Substitutions in a minibinder designed against RimP

The starting design is a 63-residue minibinder modelled on the ribosome maturation factor RimP from Bacteroidales. All structures and outcomes here express a prediction model's judgement of the interface, and none comes from an experiment.

Target sequence: MINREDMKKCAEQVLAGTGRLFLVDIEISKDNNIDITIESDKDSVTIDDCIWLSGVIGERFDRDMEDYELTVGSAGLDSPFKVPGQYAKAVGSMVEVKLKGGKKITGKLLQADEDGITLDYERLESAEGKKRKIRTEVTEKFGFETVNSVKYHISFE

Starting binder: NIIEKIKKAYEEFKKEIEKKNLKLVEEIPLKGGYLYIYELAVRYNKKGKPIDTVRMEIFELKQ

Backbone model:
Amino acid sequence: MINREDMKKCAEQVLAGTGRLFLVDIEISKDNNIDITIESDKDSVTIDDCIWLSGVIGERFDRDMEDYELTVGSAGLDSPFKVPGQYAKAVGSMVEVKLKGGKKITGKLLQADEDGITLDYERLESAEGKKRKIRTEVTEKFGFETVNSVKYHISFE
Amino acid sequence: NIIEKIKKAYEEFKKEIEKKNLKLVEEIPLKGGYLYIYELAVRYNKKGKPIDTVRMEIFELKQ
């Protein structure tokens, strides 16, 4: 069986050496089907980036010793963020935040750090003595313990 | 901003599909467009089965 931690460390080191690519996820099935997901901090992951990484992994993890199938791919635009680099790349972009408890907030990601995210969004608030709600622009920090997921918000029109 | 990035990425990726002969393996309709998953077999075993694959996801905005 392929050692997940060994392959993860290898991929992280190799990708860090590029100065632009980082590991998003690695999954290894019981059948040694390996799925590595990467992203770029500055631009888009290219097909050549993925081909290159598959070659490096193949050189370091010899199939003659233990067989496996490898897929290397880019992170999808519709997938939740998994690692700090994705949050960092998304600063300045509109995101969808799903909070624990099911509440969803759409807003601009202003900052992300190890403790949480800072979001600029609109909230409907009841004005004192009024029946209808008003839109109030809010800047708020959410600790990661209150957040289920964050992903890009793609608005149309 | 993000819409322009999506459009640019899609146009650039289309050129690579033909150049590298990527195969469409999944089309997922989403709100506002389509998510396409393309694959390229990079290496094969002696029986002709793909053992290294590149997977790329690209989003096409609905007109």

The binder's third strand pairs with the target backbone at Leu70, Val72 and Ser74, while its Arg55 forms a salt bridge with target Asp35. Binder Phe13, Glu16, Lys20, Leu22 and Met56 gather around target Ile47, and the start of the binder's helix rests against target Leu77, Tyr152 and Ile154. Each step makes two substitutions in the best binder so far, the template, and is compared with it.

Step 1. With tyrosine in place of Arg43 and histidine in place of Val54, predicted binding is greatly reduced. No reliable pose emerges. Arg43 lies near the like charge of target Arg63, but Val54 packs against target Cys50 and Ile51, where a larger, polar ring may fit poorly.

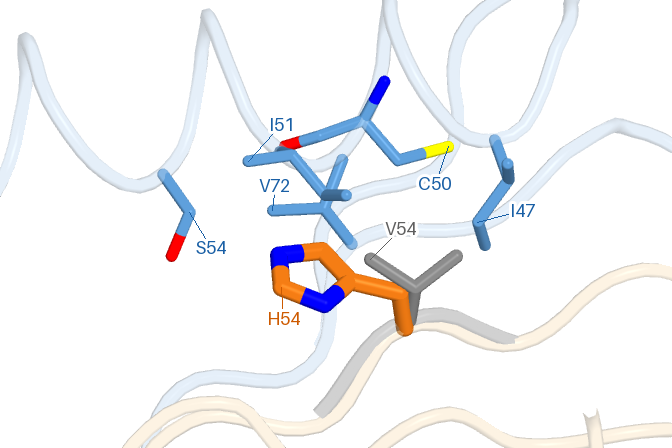
Histidine in place of Val54 near target Cys50 and Ile51, with the old side chain gray, the new one orange and target residues blue. The close-ups each come from a single predicted structure, whose polar contacts are dashed; the discussion ignores those that don't recur across predictions.

Step 2. Glutamine in place of Lys31 and glycine in place of Pro50 leave predicted binding reduced. Position 31 still grazes target Phe156, while position 50 loses its faint contact with target Glu69. Binder Ile51 picks up that contact, but binder Val42 leaves target Ile51. Glycine may loosen the loop preceding the paired strand.

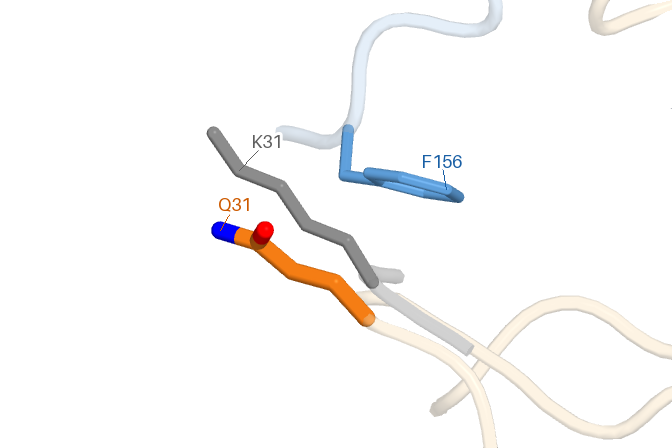
Glutamine in place of Lys31, beside target Phe156.

Step 3. Predicted binding is sharply reduced by leucine in place of Pro50 and methionine in place of Arg55. The complex cannot be modelled with confidence. Methionine lacks the charge to pair with target Asp35, a plausible cause, although the proline is lost too.

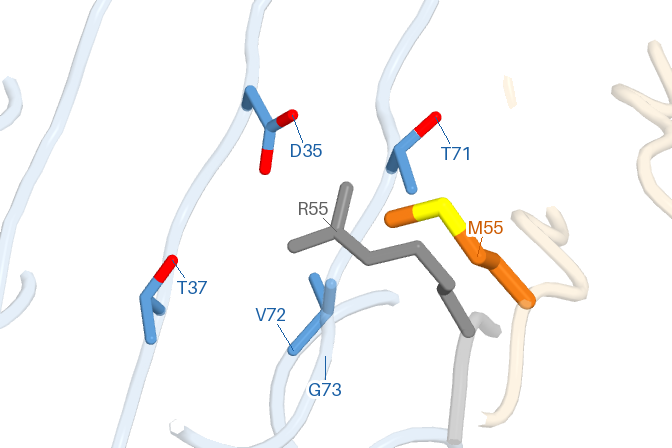
Methionine in place of Arg55, overlaid on the template's pose near target Asp35 and Thr71.

Step 4. Leucine in place of Ile6 and aspartate in place of Glu57 leave predicted binding essentially unchanged. Position 6 trades target Leu77 and Ile154 for Phe156, one hydrophobic contact surface for another. Asp57 stays against target Gly76 and adds a hydrogen bond to the Leu77 backbone. The template is retained.

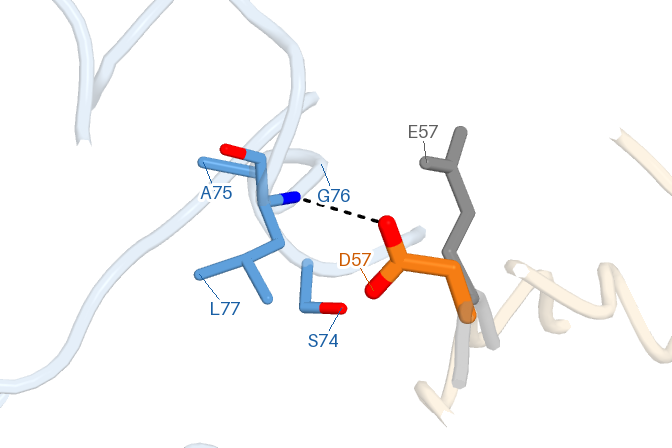
Aspartate in place of Glu57, beside target Gly76 and Leu77.

Step 5. Given asparagine in place of Arg55 and methionine in place of Phe59, predicted binding is greatly reduced. No dependable pose is found. As in step 3, the salt bridge to target Asp35 becomes impossible, though removing the aromatic ring from target Phe156 may also matter.

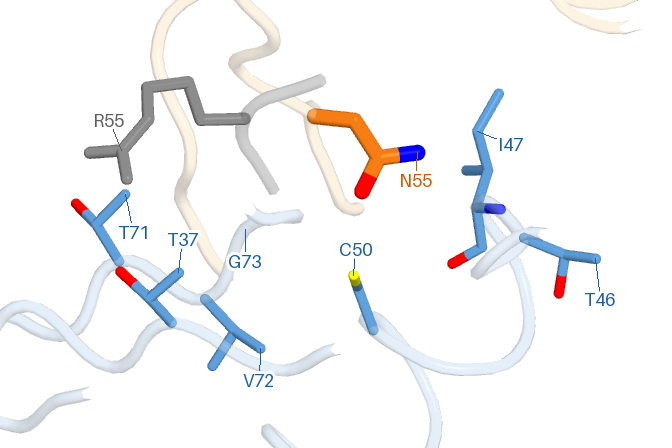
Asparagine in place of Arg55, overlaid on the template's pose near target Thr37 and Thr71.

Step 6. Glutamine takes the place of Leu22 and methionine that of Leu40, and predicted binding is much reduced. Gln22 no longer packs on target Ile47, and Met40 only brushes it. Binder Lys20 also loses Ile47 and its salt bridge to target Asp48. New contacts elsewhere apparently cannot compensate for this disturbed cluster.

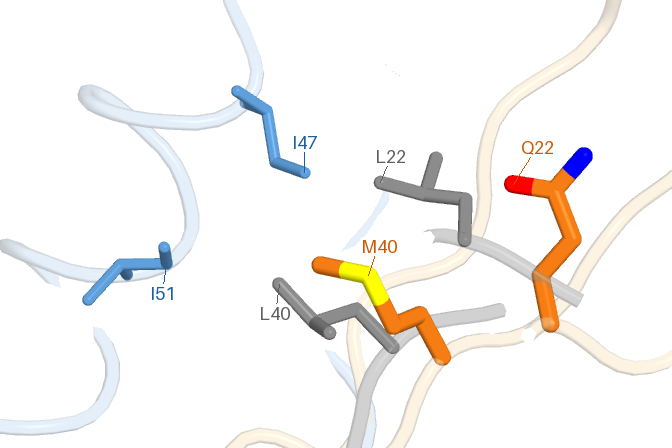
Glutamine in place of Leu22 and methionine in place of Leu40, near target Ile47 and Ile51.

Step 7. With leucine in place of Ile2 and phenylalanine in place of Lys5, predicted binding is improved. Leu2 keeps the contact with target Tyr152. Phe5 packs on target Asp43 and Ser44, whereas lysine had no stable partner, and binder Met56 gains target Val45. The broader packing may help, but neither substitution is tested alone. This design becomes the template.

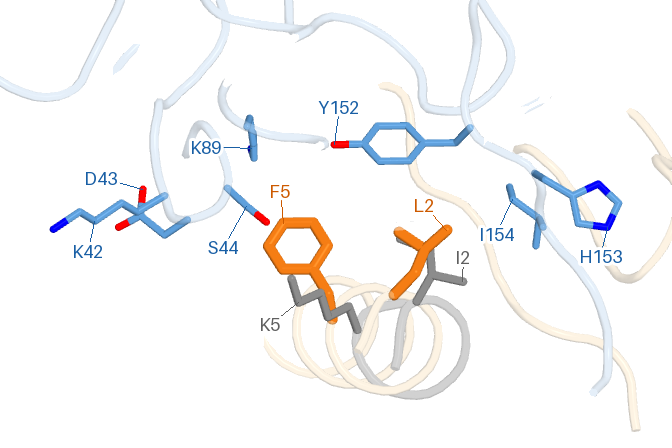
Leucine in place of Ile2 and phenylalanine in place of Lys5, near target Asp43, Ser44 and Tyr152.

Step 8. Predicted binding is greatly reduced with tyrosine in place of Leu22 and aspartate in place of Arg43. Tyr22 still meets target Ile47, but binder Lys20 no longer does, perhaps displaced by the larger ring. Asp43 removes the like-charge pairing with target Arg63 without forming a lasting contact.

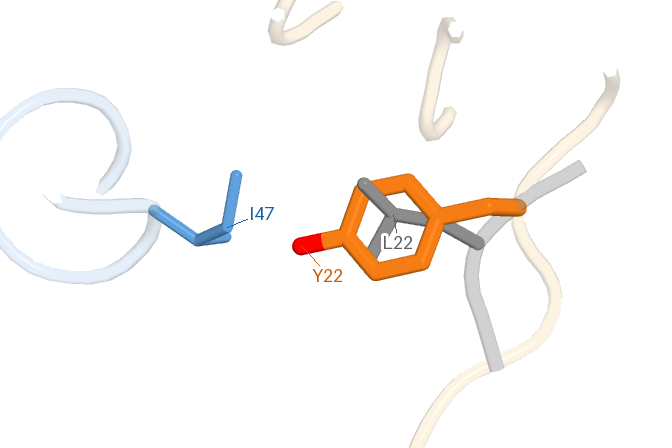
Tyrosine in place of Leu22, beside target Ile47.

Step 9. Phenylalanine in place of Asp52, together with tyrosine in place of Phe59, leaves predicted binding about unchanged. Phe52 exchanges the salt bridge to target Arg63 for packing against that residue and target Ser54, Gly58, Tyr68 and Leu70. Tyr59 keeps target Leu77 but loses Ile154. Gains and losses seem to cancel, and the template stands.

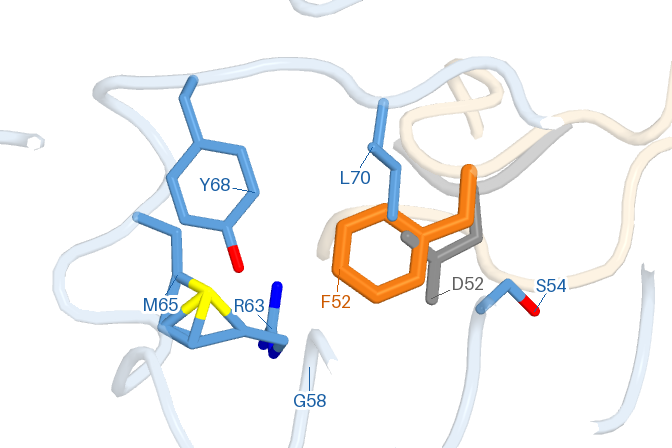
Phenylalanine in place of Asp52, among target Ser54, Arg63, Tyr68 and Leu70.

Step 10. With lysine in place of Leu22 and aspartate in place of Glu57, predicted binding is severely reduced. The pose becomes uncertain. Because Asp57 is tolerated in step 4, suspicion falls on the charge introduced beside hydrophobic target Ile47.

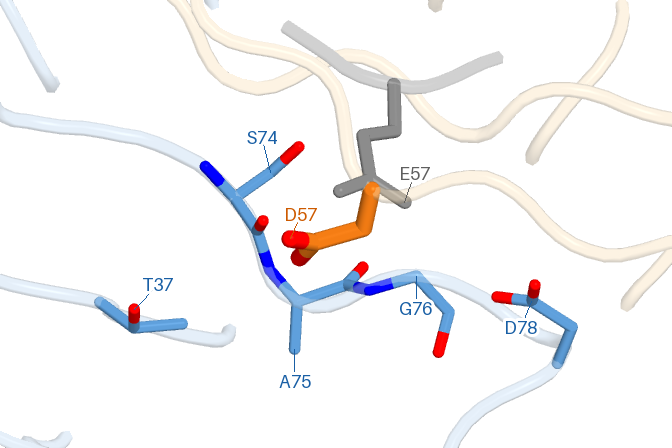
Aspartate in place of Glu57, overlaid on the template's pose near target Ser74 and Gly76.

Step 11. Phenylalanine in place of Leu2 and asparagine in place of Met56 leave predicted binding greatly reduced. The model settles on no pose. Met56 covers target Val45, Thr46, Ile47 and Ser74, which short, polar asparagine probably cannot do. The added bulk beside target Tyr152 could also contribute.

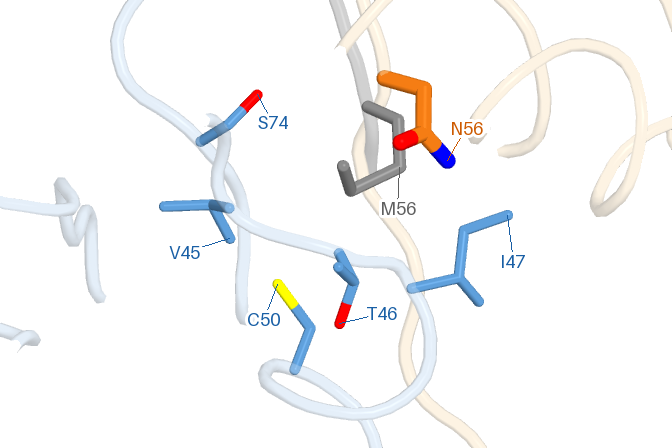
Asparagine in place of Met56, overlaid on the template's pose near target Val45, Thr46 and Ile47.

Step 12. Predicted binding is practically unchanged by valine in place of Ile17 and glutamate in place of Asp52. Position 17 remains at the fringe of target Ile47. Glu52 preserves the salt bridge to target Arg63 and hydrogen-bonds to target Ser54, while binder Val42 loses target Ile51. Neither substitution is kept.

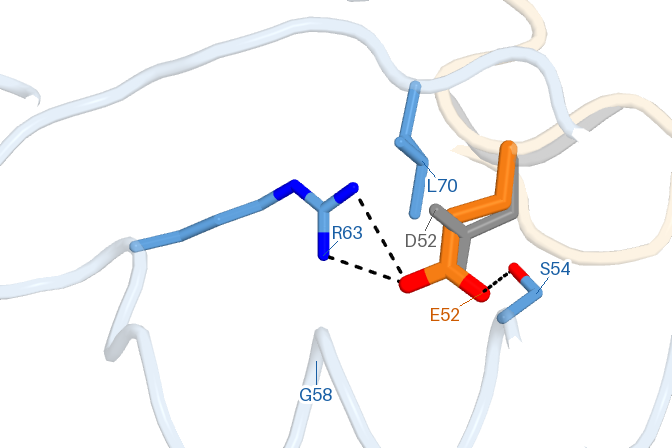
Glutamate in place of Asp52, beside target Ser54 and Arg63.

Step 13. With threonine in place of Phe5 and histidine in place of Leu30, predicted binding is largely unchanged. Thr5 gives up target Asp43 and Ser44, while His30 adds a hydrogen bond to the existing contact with target Asp78. Either this offsets the loss or Phe5 contributes little. The template stays.

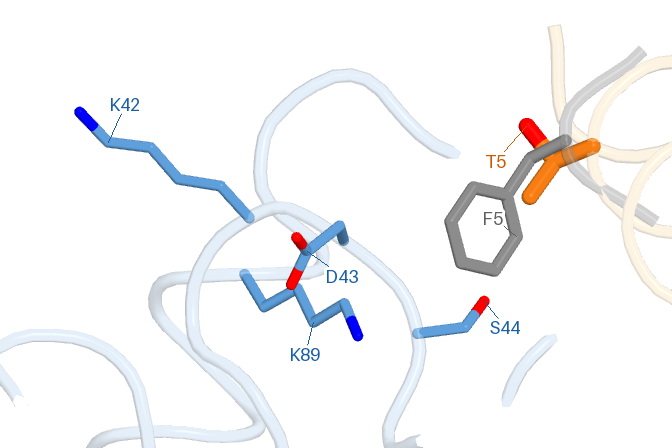
Threonine in place of Phe5, near target Asp43 and Ser44.

Step 14. Tryptophan in place of Thr53 and histidine in place of Met56 leave predicted binding sharply reduced. No trustworthy pose results. A bulky ring may disturb the backbone pairing of position 53 with target Leu70 and Val72, and position 56 again turns polar beside target Ile47.

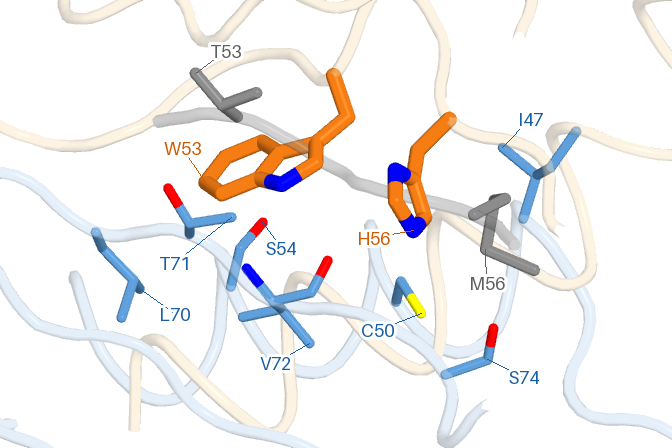
Tryptophan in place of Thr53 and histidine in place of Met56, overlaid on the template's pose near target Ile47, Leu70 and Val72.

Step 15. With asparagine in place of Phe5 and leucine in place of Glu16, predicted binding is reduced. Leu16 keeps target Ile47 and removes a like charge near target Asp48, but Asn5 finds no partner. Binder Leu2, Ile6 and Lys20 also lose packing, suggesting that the helix shifts. Step 13 cautions against blaming the loss of Phe5 alone.

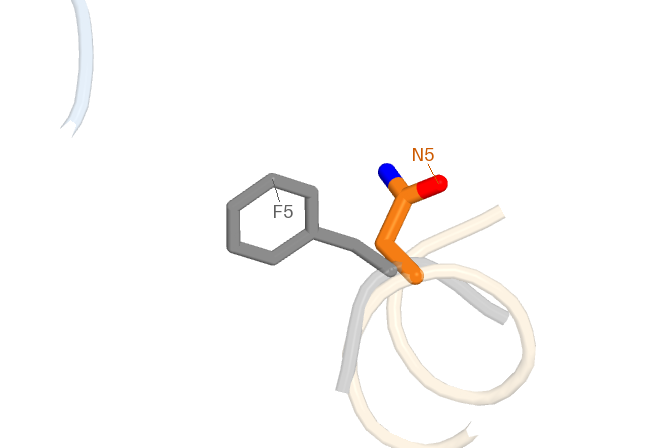
Asparagine in place of Phe5, with the old binder overlaid on the new pose and no target residue close enough to draw.

Step 16. Predicted binding is improved by tyrosine in place of Lys20 and asparagine in place of Glu57. Tyr20 trades the salt bridge to target Asp48 for a hydrogen bond and extends its packing from target Ile47 to Ile51. Asn57 adds a side-chain hydrogen bond to the target Ser74 backbone and packs on Ala75 as well as Gly76. Either could be responsible, and both enter the template.

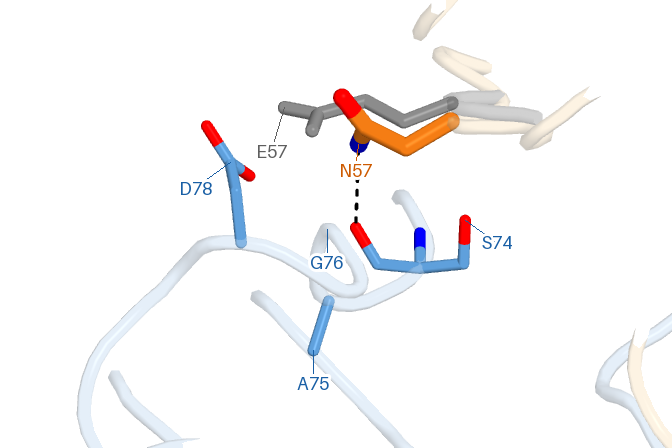
Asparagine in place of Glu57, beside target Ser74, Ala75 and Gly76.

Step 17. With serine in place of Ile17 and alanine in place of Lys31, predicted binding is improved. Ser17 only brushes target Ile47, and Ala31, like lysine, grazes target Ile154. Binder Glu16 gains a hydrogen bond to the target Asp48 backbone, but these contacts explain little of the result. Both substitutions are kept.

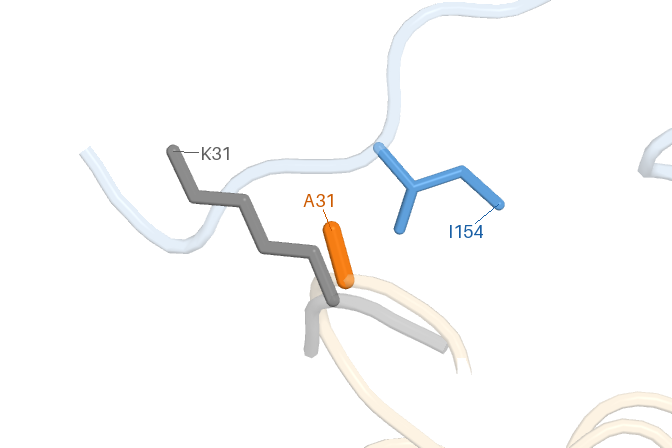
Alanine in place of Lys31, near target Ile154.

The best design combines the substitutions of steps 7, 16 and 17. Its interface is modelled confidently, and its predicted binding is greatly improved over the start.

Final binder: NLIEFIKKAYEEFKKESEKYNLKLVEEIPLAGGYLYIYELAVRYNKKGKPIDTVRMNIFELKQ

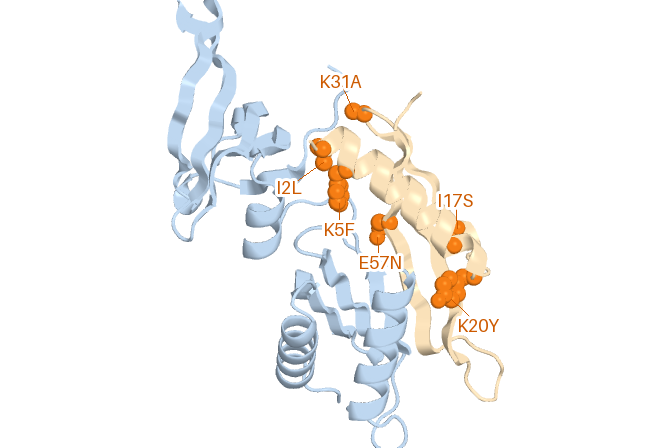
The final complex, with the target pale blue, the binder pale orange and the side chains that differ from the start as orange spheres.

The predictions favor a binder that pairs a strand with target Leu70, Val72 and Ser74 and surrounds target Ile47 and Ile51 with hydrophobic side chains. Since substitutions come in pairs, individual preferences remain inferences. The binder's strand appears to need compact Thr53 and Val54, positive Arg55 facing target Asp35, and long, nonpolar Met56. Leucine suits binder position 22, and the best design adds tyrosine at 20, which can both pack and hydrogen-bond, and asparagine at 57 to engage the target backbone. Binder position 52 accepts an acidic or aromatic side chain beside target Arg63, while hydrophobic residues at 2, 6, 59 and 61 cover target Leu77, Tyr152, Ile154 and Phe156. The predictions disfavor polar or larger replacements for binder Leu22, polar residues at 56, rings at 53 or 54, and removal of the charge at 55.